Researcher: The target is a DUF3601 domain-containing protein: MDHETPLMHEAKAWIKRKNGTGEIIRIVQEYQPGDKIKCFKLYTAFEDDADYLGRILFDTENYWIYDGEILTVDEQEQLAQFIINHAERV

The starting nanobody, numbered sequentially along its chain, is: EVQLVESGGGLVQPGGSLRLSCAASGFTFSISVLSWVRQAPGKGLEWIGRILPSGTTKYNPSLKSLVTISRDNSKNTLYLQMNSLRAEDTATYYCARERPFTADYRPSSDDNFDYWGQGTTVTVSS

Structure prediction before any mutation:
């Protein structure tokens, strides 16, 4: 098993930002005991100065919303799709 | 079933204040994005603002000095506080849940909300 056993703790995703540049986003799953809701916190990939970008919250049917103000809909969808694809591999 | 029920409307004098409530049931309130929207008689819908699960708010710039949106996730209740009310604030006030995304569907500007309350009427008159 490698770092692609995803989202039990942390993963990194490449996304295209609104300014046209690619960026690595660090995705950290936040576990809630007894909770069926999946919560994924999003950060820039800088070790010392990582910025919090918000979180994506999935219900039990994989409907999701973005709890944040920074990411565009296109950026949100790239991250949500990455999360869905990695959960399916597991 | 999803339900949103507004309350707290009524008659208020100009310059007064009013707090509206929206009781939610049938869905996980704590991870939902919720908005207040109003409709004055004979007018279209006017978005007031929305609140994220974290409590972070965004407001219609024309109304932001007059309103405050809050939520209590433990009571599944959304609130709208309105101050310094004027006759032009007379309207039916609705709460609405923003439509979540799926792999097959992206909400659009014409389709932002999937559930609405029946509304509560505020009348500002001397």

Modeller: All structures and binding effects here are computed, and would need confirming by experiment.

Researcher: Does F101G in the binder's CDR3 hurt or help binding?

Modeller: Neither, by prediction, so the parent sequence stays. Glycine gives up the ring's packing against target W64 and V73, and binder P53 and R106 lose some contacts too. The backbone hydrogen bond with target W64 needs no side chain and survives, which may explain the tolerance.

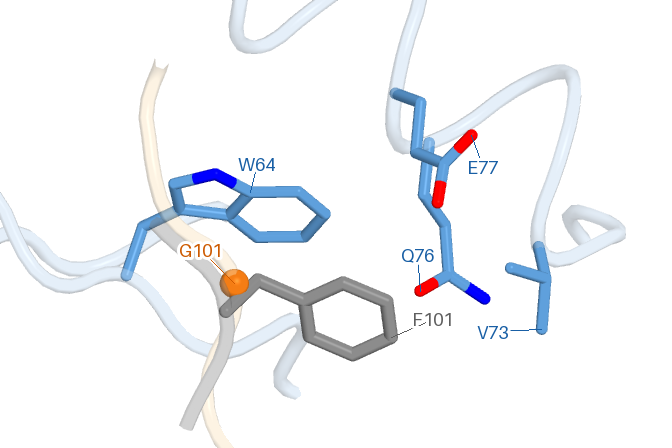
F101G beside target W64, V73 and E77, with the old side chain gray, the new one orange and target residues blue. Only one of the repeated predictions is pictured each time, with dashes for its possible hydrogen bonds; the discussion ignores those that don't recur across predictions.

Researcher: Is binding diminished in the V33I variant, in CDR1?

Modeller: No, predicted binding is enhanced, and V33I enters the parent sequence. Both side chains rest against target I65, on a strand. Isoleucine's extra carbon probably fills that hydrophobic contact more snugly.

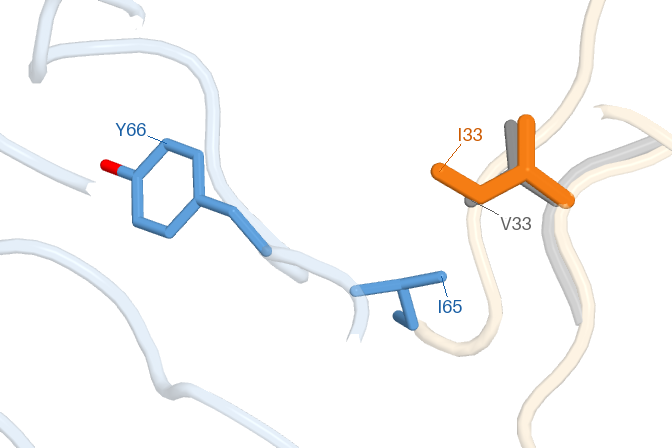
V33I beside target I65 and Y66.

Researcher: Should D110E go into the affinity-maturation round?

Modeller: It is optional: modelled binding seems unaffected, and the parent sequence keeps aspartate. This CDR3 mutation lengthens the side chain while preserving its charge, and neither version has a lasting contact with the target.

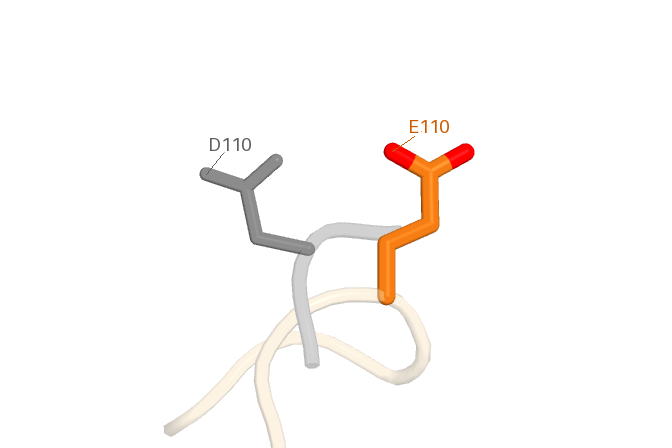
D110E, with the old binder laid onto the new pose and no target residue close enough to draw.

Researcher: Do R50H, P100W and F101M together make the association less stable?

Modeller: Yes, it is predicted to be less stable, so they are dropped. In CDR2, histidine loses the salt bridge from R50 to target E69. In CDR3, methionine holds on to target W64 but not V73 or E77. Tryptophan spreads from proline's partner, target Y63, onto L57, F58, W64 and I65, while binder P53 loses touch with L57 and I65. The large ring may displace useful packing, but no single mutation can be blamed.

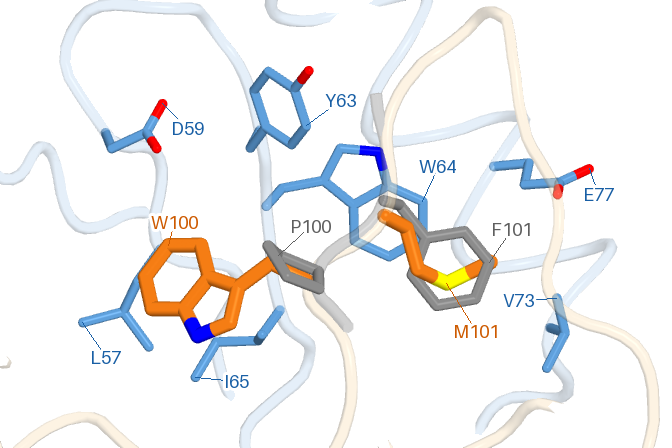
F101M and P100W with target L57, Y63, W64, I65 and V73.

Researcher: Say whether S54R, in CDR2, hurts or helps.

Modeller: It hurts predicted binding badly. Binder S54 hydrogen-bonds to target D67 through both backbone and side chain, whereas the arginine variant has no reliable bound position. Arginine might look a natural partner for aspartate, but this close arrangement probably needs serine's small hydroxyl group.

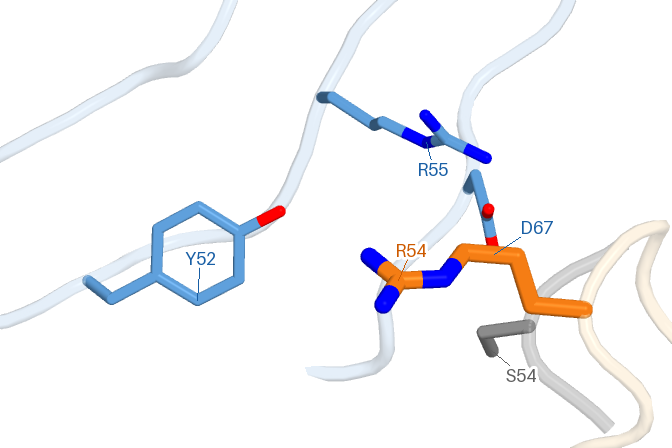
S54R with target Y52, R55 and D67.

Researcher: Is binding diminished with the neighbouring mutation, P53R?

Modeller: Yes, greatly, in the prediction. Binder P53 nestles against target L57, I65 and D67, and with arginine no convincing complex emerges. A long, charged side chain likely suits this largely hydrophobic spot poorly, and the loop may also miss proline's rigidity.

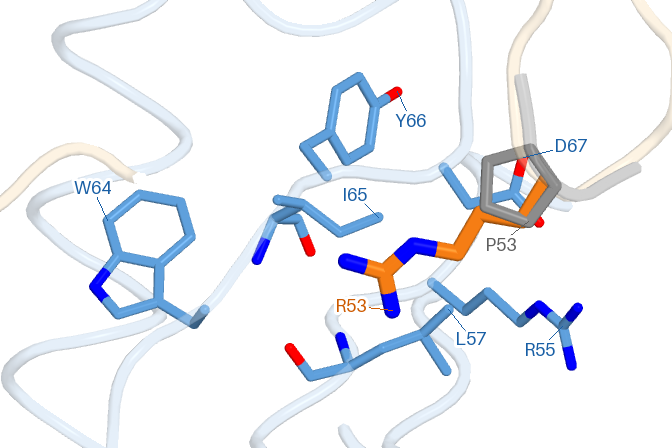
P53R laid onto the earlier design's pose, near target R55, L57, I65 and D67.

Researcher: Should P53Y, S54R and P100V go forward together?

Modeller: No, they seem to undermine modelled binding severely. The original residues meet target L57, I65, D67 and Y63, while the variant's placement is too uncertain to assign contacts. S54R is damaging enough alone to account for this, so it says little about the other two.

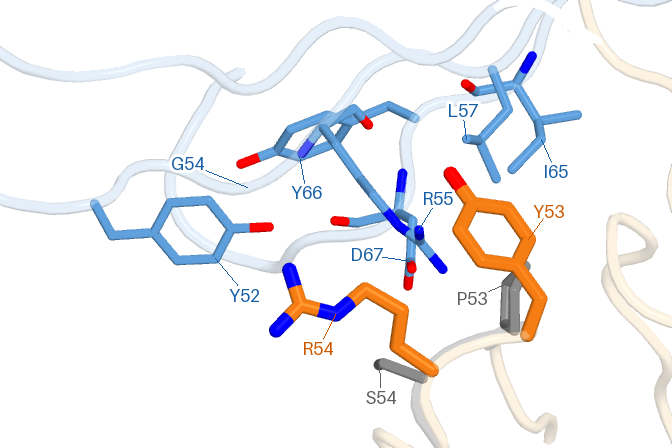
P53Y and S54R laid onto the earlier design's pose, near target R55, L57, I65 and D67.

Researcher: Does I33L make the association less stable?

Modeller: Yes, it is computed to be far less stable. Binder I33 lies against target I65, and the leucine variant finds no dependable fit. The two side chains are the same size, so shape is the likely issue: valine and isoleucine both branch next to the backbone, whereas leucine branches one carbon further out.

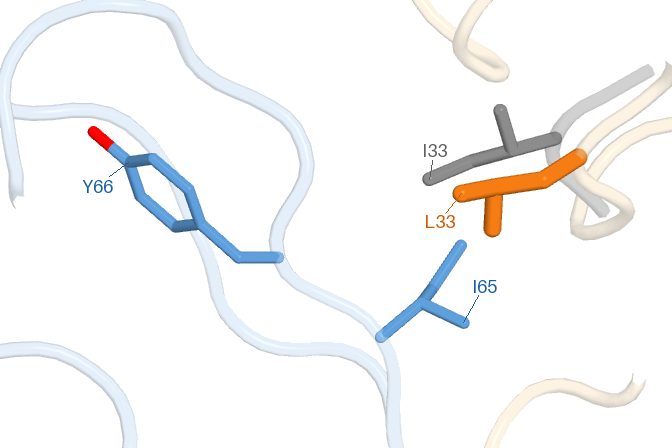
I33L beside target I65 and Y66.

Researcher: Does combining S54R, P100G and A103P hurt or help?

Modeller: It is predicted to hurt greatly, leaving the binding geometry unresolved. In the parent sequence, S54 bonds to target D67, P100 leans on target Y63, and A103 grazes target Q81 and I84. Removing one proline and adding another could reshape CDR3, but S54R again obscures any such effect.

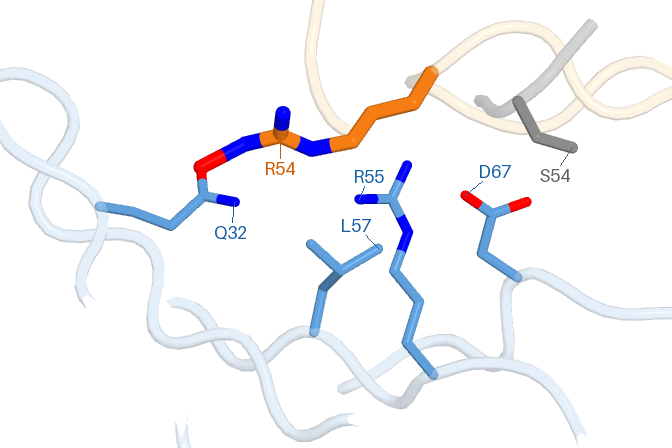
S54R with target Q32, R55, L57 and D67.

Researcher: Is binding diminished in the T102S variant?

Modeller: No, computed binding is enhanced, and T102S joins the parent sequence. This CDR3 residue sits against target Y63 either way. Serine keeps the hydroxyl and sheds a methyl group, perhaps easing the fit, though the contacts themselves do not explain the gain.

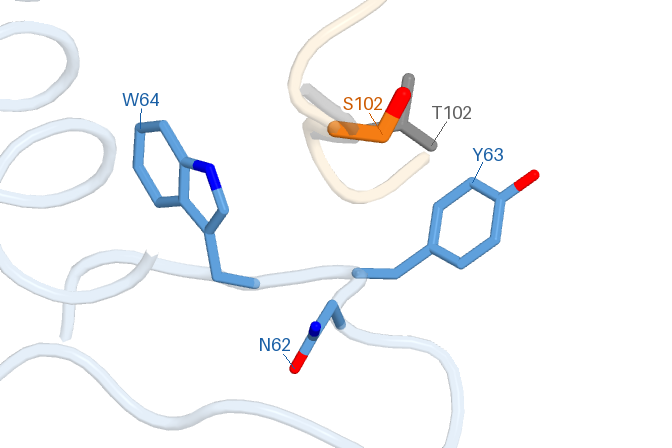
T102S beside target N62, Y63 and W64.

Researcher: Does S109D belong in the maturation round?

Modeller: It is optional, since predicted binding is about the same, and serine stays. Neither residue engages the target steadily from this part of CDR3, so the added charge has no evident partner there.

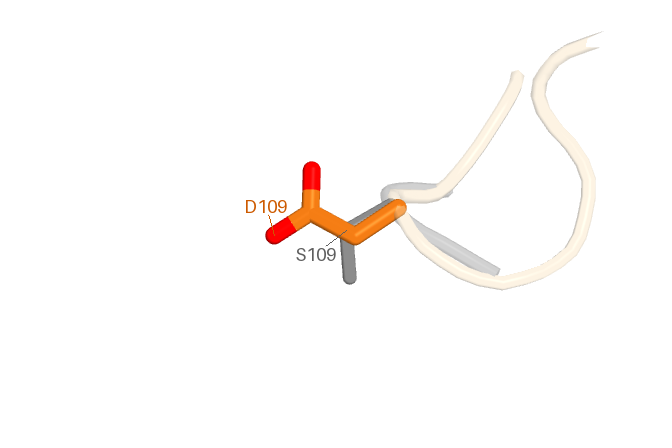
S109D, with no target residue close enough to draw.

Researcher: With S102 now in place, does D110E destabilize the association?

Modeller: No, modelled stability is again about the same, and the mutation is left out. Both acidic side chains still lack a persistent target contact.

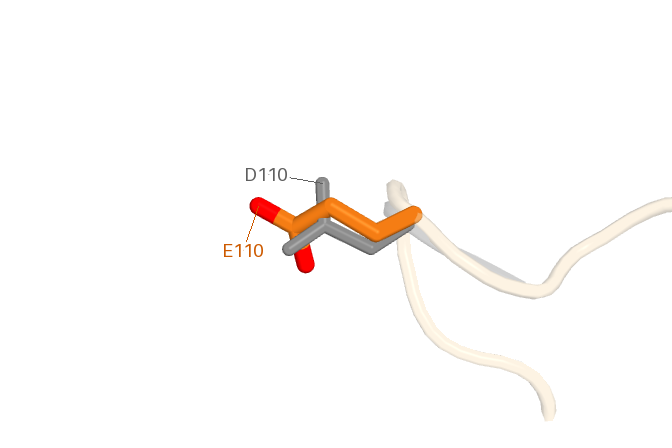
D110E, with no target residue within drawing range.

Researcher: Say whether D111F hurts or helps.

Modeller: It hurts predicted binding. Neither residue holds the target directly, but binder R106 loses its packing with target V73 and its salt bridge to target D74. Those same losses accompany F101G without penalty, so they are an incomplete explanation. Replacing a charge with an aromatic ring may disturb the shape of CDR3.

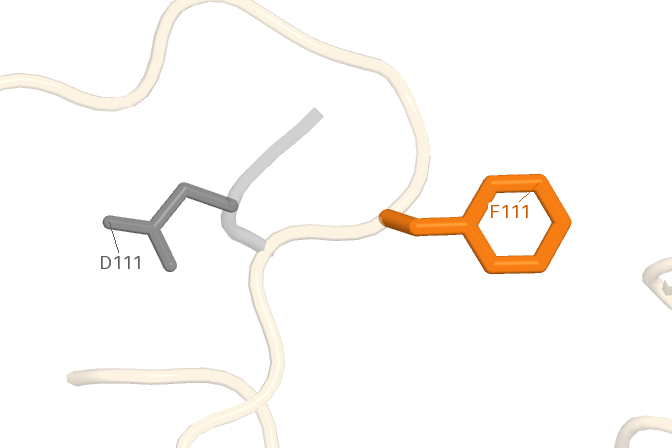
D111F, with the old binder laid onto the new pose and no target residue near enough to show.

Researcher: Is binding diminished when I31V, F101Y and R106P come together?

Modeller: No, it is expected to be enhanced, and all three enter the parent sequence. In CDR1, valine keeps isoleucine's contacts with target I37 and L57 and adds D59 and I65. Binder Y101 retains the backbone bond and packing with target W64 but leaves V73. Binder P106 only brushes target E77, giving up arginine's salt bridges to D74 and E77, while binder P107 now settles against target W64, V73 and E77. Adjacent prolines may stiffen the loop in a useful shape, though the credit belongs to the set.

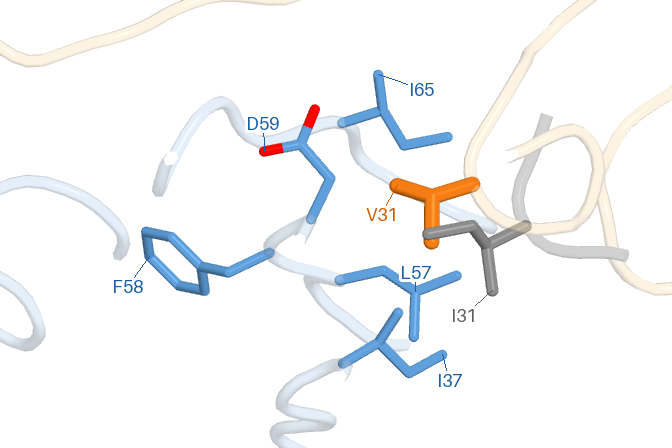
I31V with target I37, L57, D59 and I65.

Researcher: Should A103L be taken into affinity maturation?

Modeller: No, it seems to undermine computed binding. Binder A103 touches I84 on a target helix. Leucine reaches target Q81 as well, and binder P106 gains packing with target E77. The added contacts do not explain the decline, but the extra bulk may strain the loop's fit against the helix.

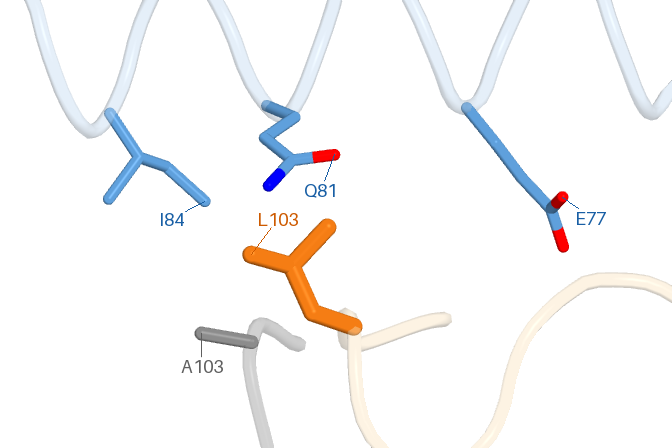
A103L beside target E77, Q81 and I84.

Researcher: Do Y101R, S102L and Y105F make the association less stable?

Modeller: Yes, far less stable by prediction, with no trustworthy bound arrangement. In the parent sequence, Y101 holds target W64, S102 meets target Y63, and Y105 skims that same ring. A charge at 101 or bulk at 102 could be responsible. The latter would fit serine's advantage over threonine, but the effects cannot be separated.

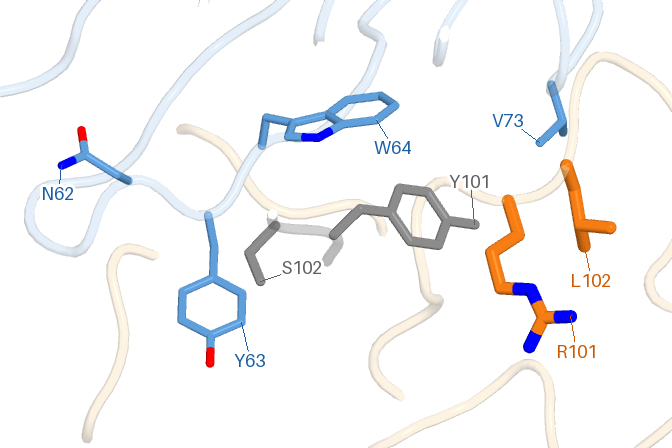
Y101R and S102L laid onto the earlier design's pose, near target N62, Y63, W64 and V73.

Researcher: Do R50H, L52H and T57I, all in CDR2, hurt or help?

Modeller: They hurt modelled binding greatly. Target E69 loses both its salt bridge with binder R50 and a glancing contact with binder T57. Binder H52 gains a hydrogen bond to target D67 but lacks leucine's contact with target G68. Both variants containing R50H fare worse, which suggests the salt bridge matters, although neither isolates it.

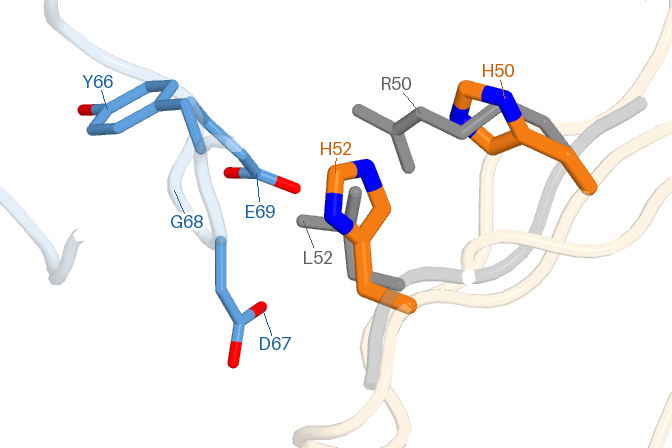
L52H and R50H with target Y66, D67, G68 and E69.

Researcher: Is binding diminished in the variant with T28P, L52W and S54G?

Modeller: Yes, predicted binding falls sharply, and the binder cannot be placed with confidence. In the parent sequence, T28 lightly touches target I37 and D59, L52 covers target D67 and G68, and S54 bonds to D67. Glycine removes the bonding hydroxyl, tryptophan may crowd the site, and proline may bend CDR1, so any of them could contribute.

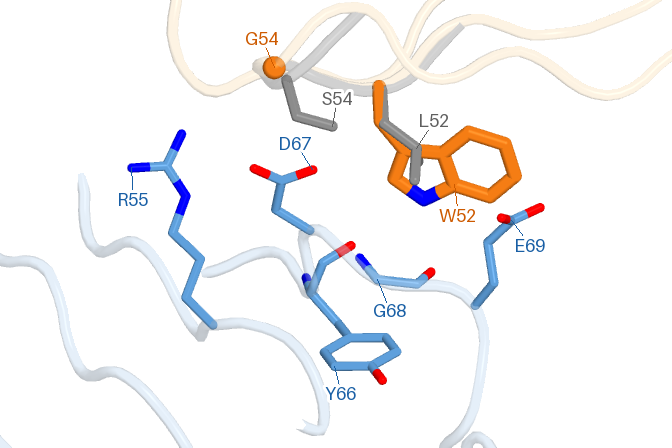
L52W and S54G laid onto the earlier design's pose, near target R55, D67, G68 and E69.

Researcher: Which design is best overall?

Modeller: The one carrying I31V, V33I, F101Y, T102S and R106P. It is predicted to bind far better than the starting nanobody, with a confidently modelled interface.

Its sequence is: EVQLVESGGGLVQPGGSLRLSCAASGFTFSVSILSWVRQAPGKGLEWIGRILPSGTTKYNPSLKSLVTISRDNSKNTLYLQMNSLRAEDTATYYCARERPYSADYPPSSDDNFDYWGQGTTVTVSS

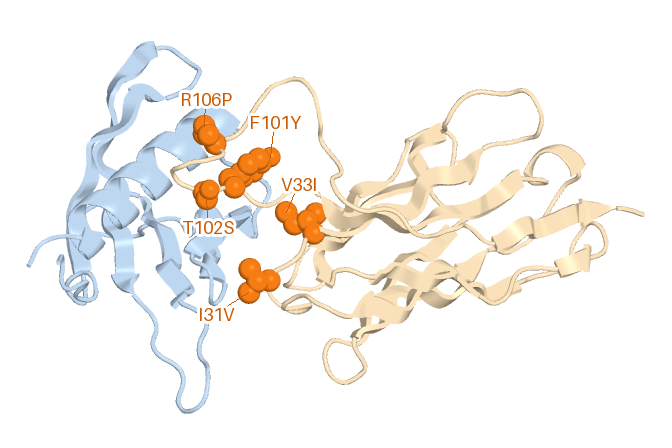
The whole final complex, with the target pale blue, the binder pale orange and side chains that differ from the start as orange spheres.

Researcher: What does this target want from a binder?

Modeller: The predictions favor compact side chains over the target's strand residues L57 and I65: valine or isoleucine at binder position 31, isoleucine at 33 and proline at 53. Along the target's acidic stretch from D67 to E69, they favor binder S54 for hydrogen bonds, L52 and T56 for packing, and probably R50 for its salt bridge.

In CDR3, they favor P100 and a small serine at 102 against target Y63, alanine at 103 against target I84, and P107 against target W64, V73 and E77, a contact that appears in the variant carrying P106. Binder position 101 supplies a backbone bond to target W64 and accepts an aromatic ring or, in the starting design, even glycine. The mild mutations at binder 109 and 110 make little difference.

The predictions argue against arginine at binder 53 or 54, leucine at 33 or 103, and phenylalanine at 111. A larger side chain that touches more of this target can still lower predicted affinity, so a close fit appears to matter more than reach.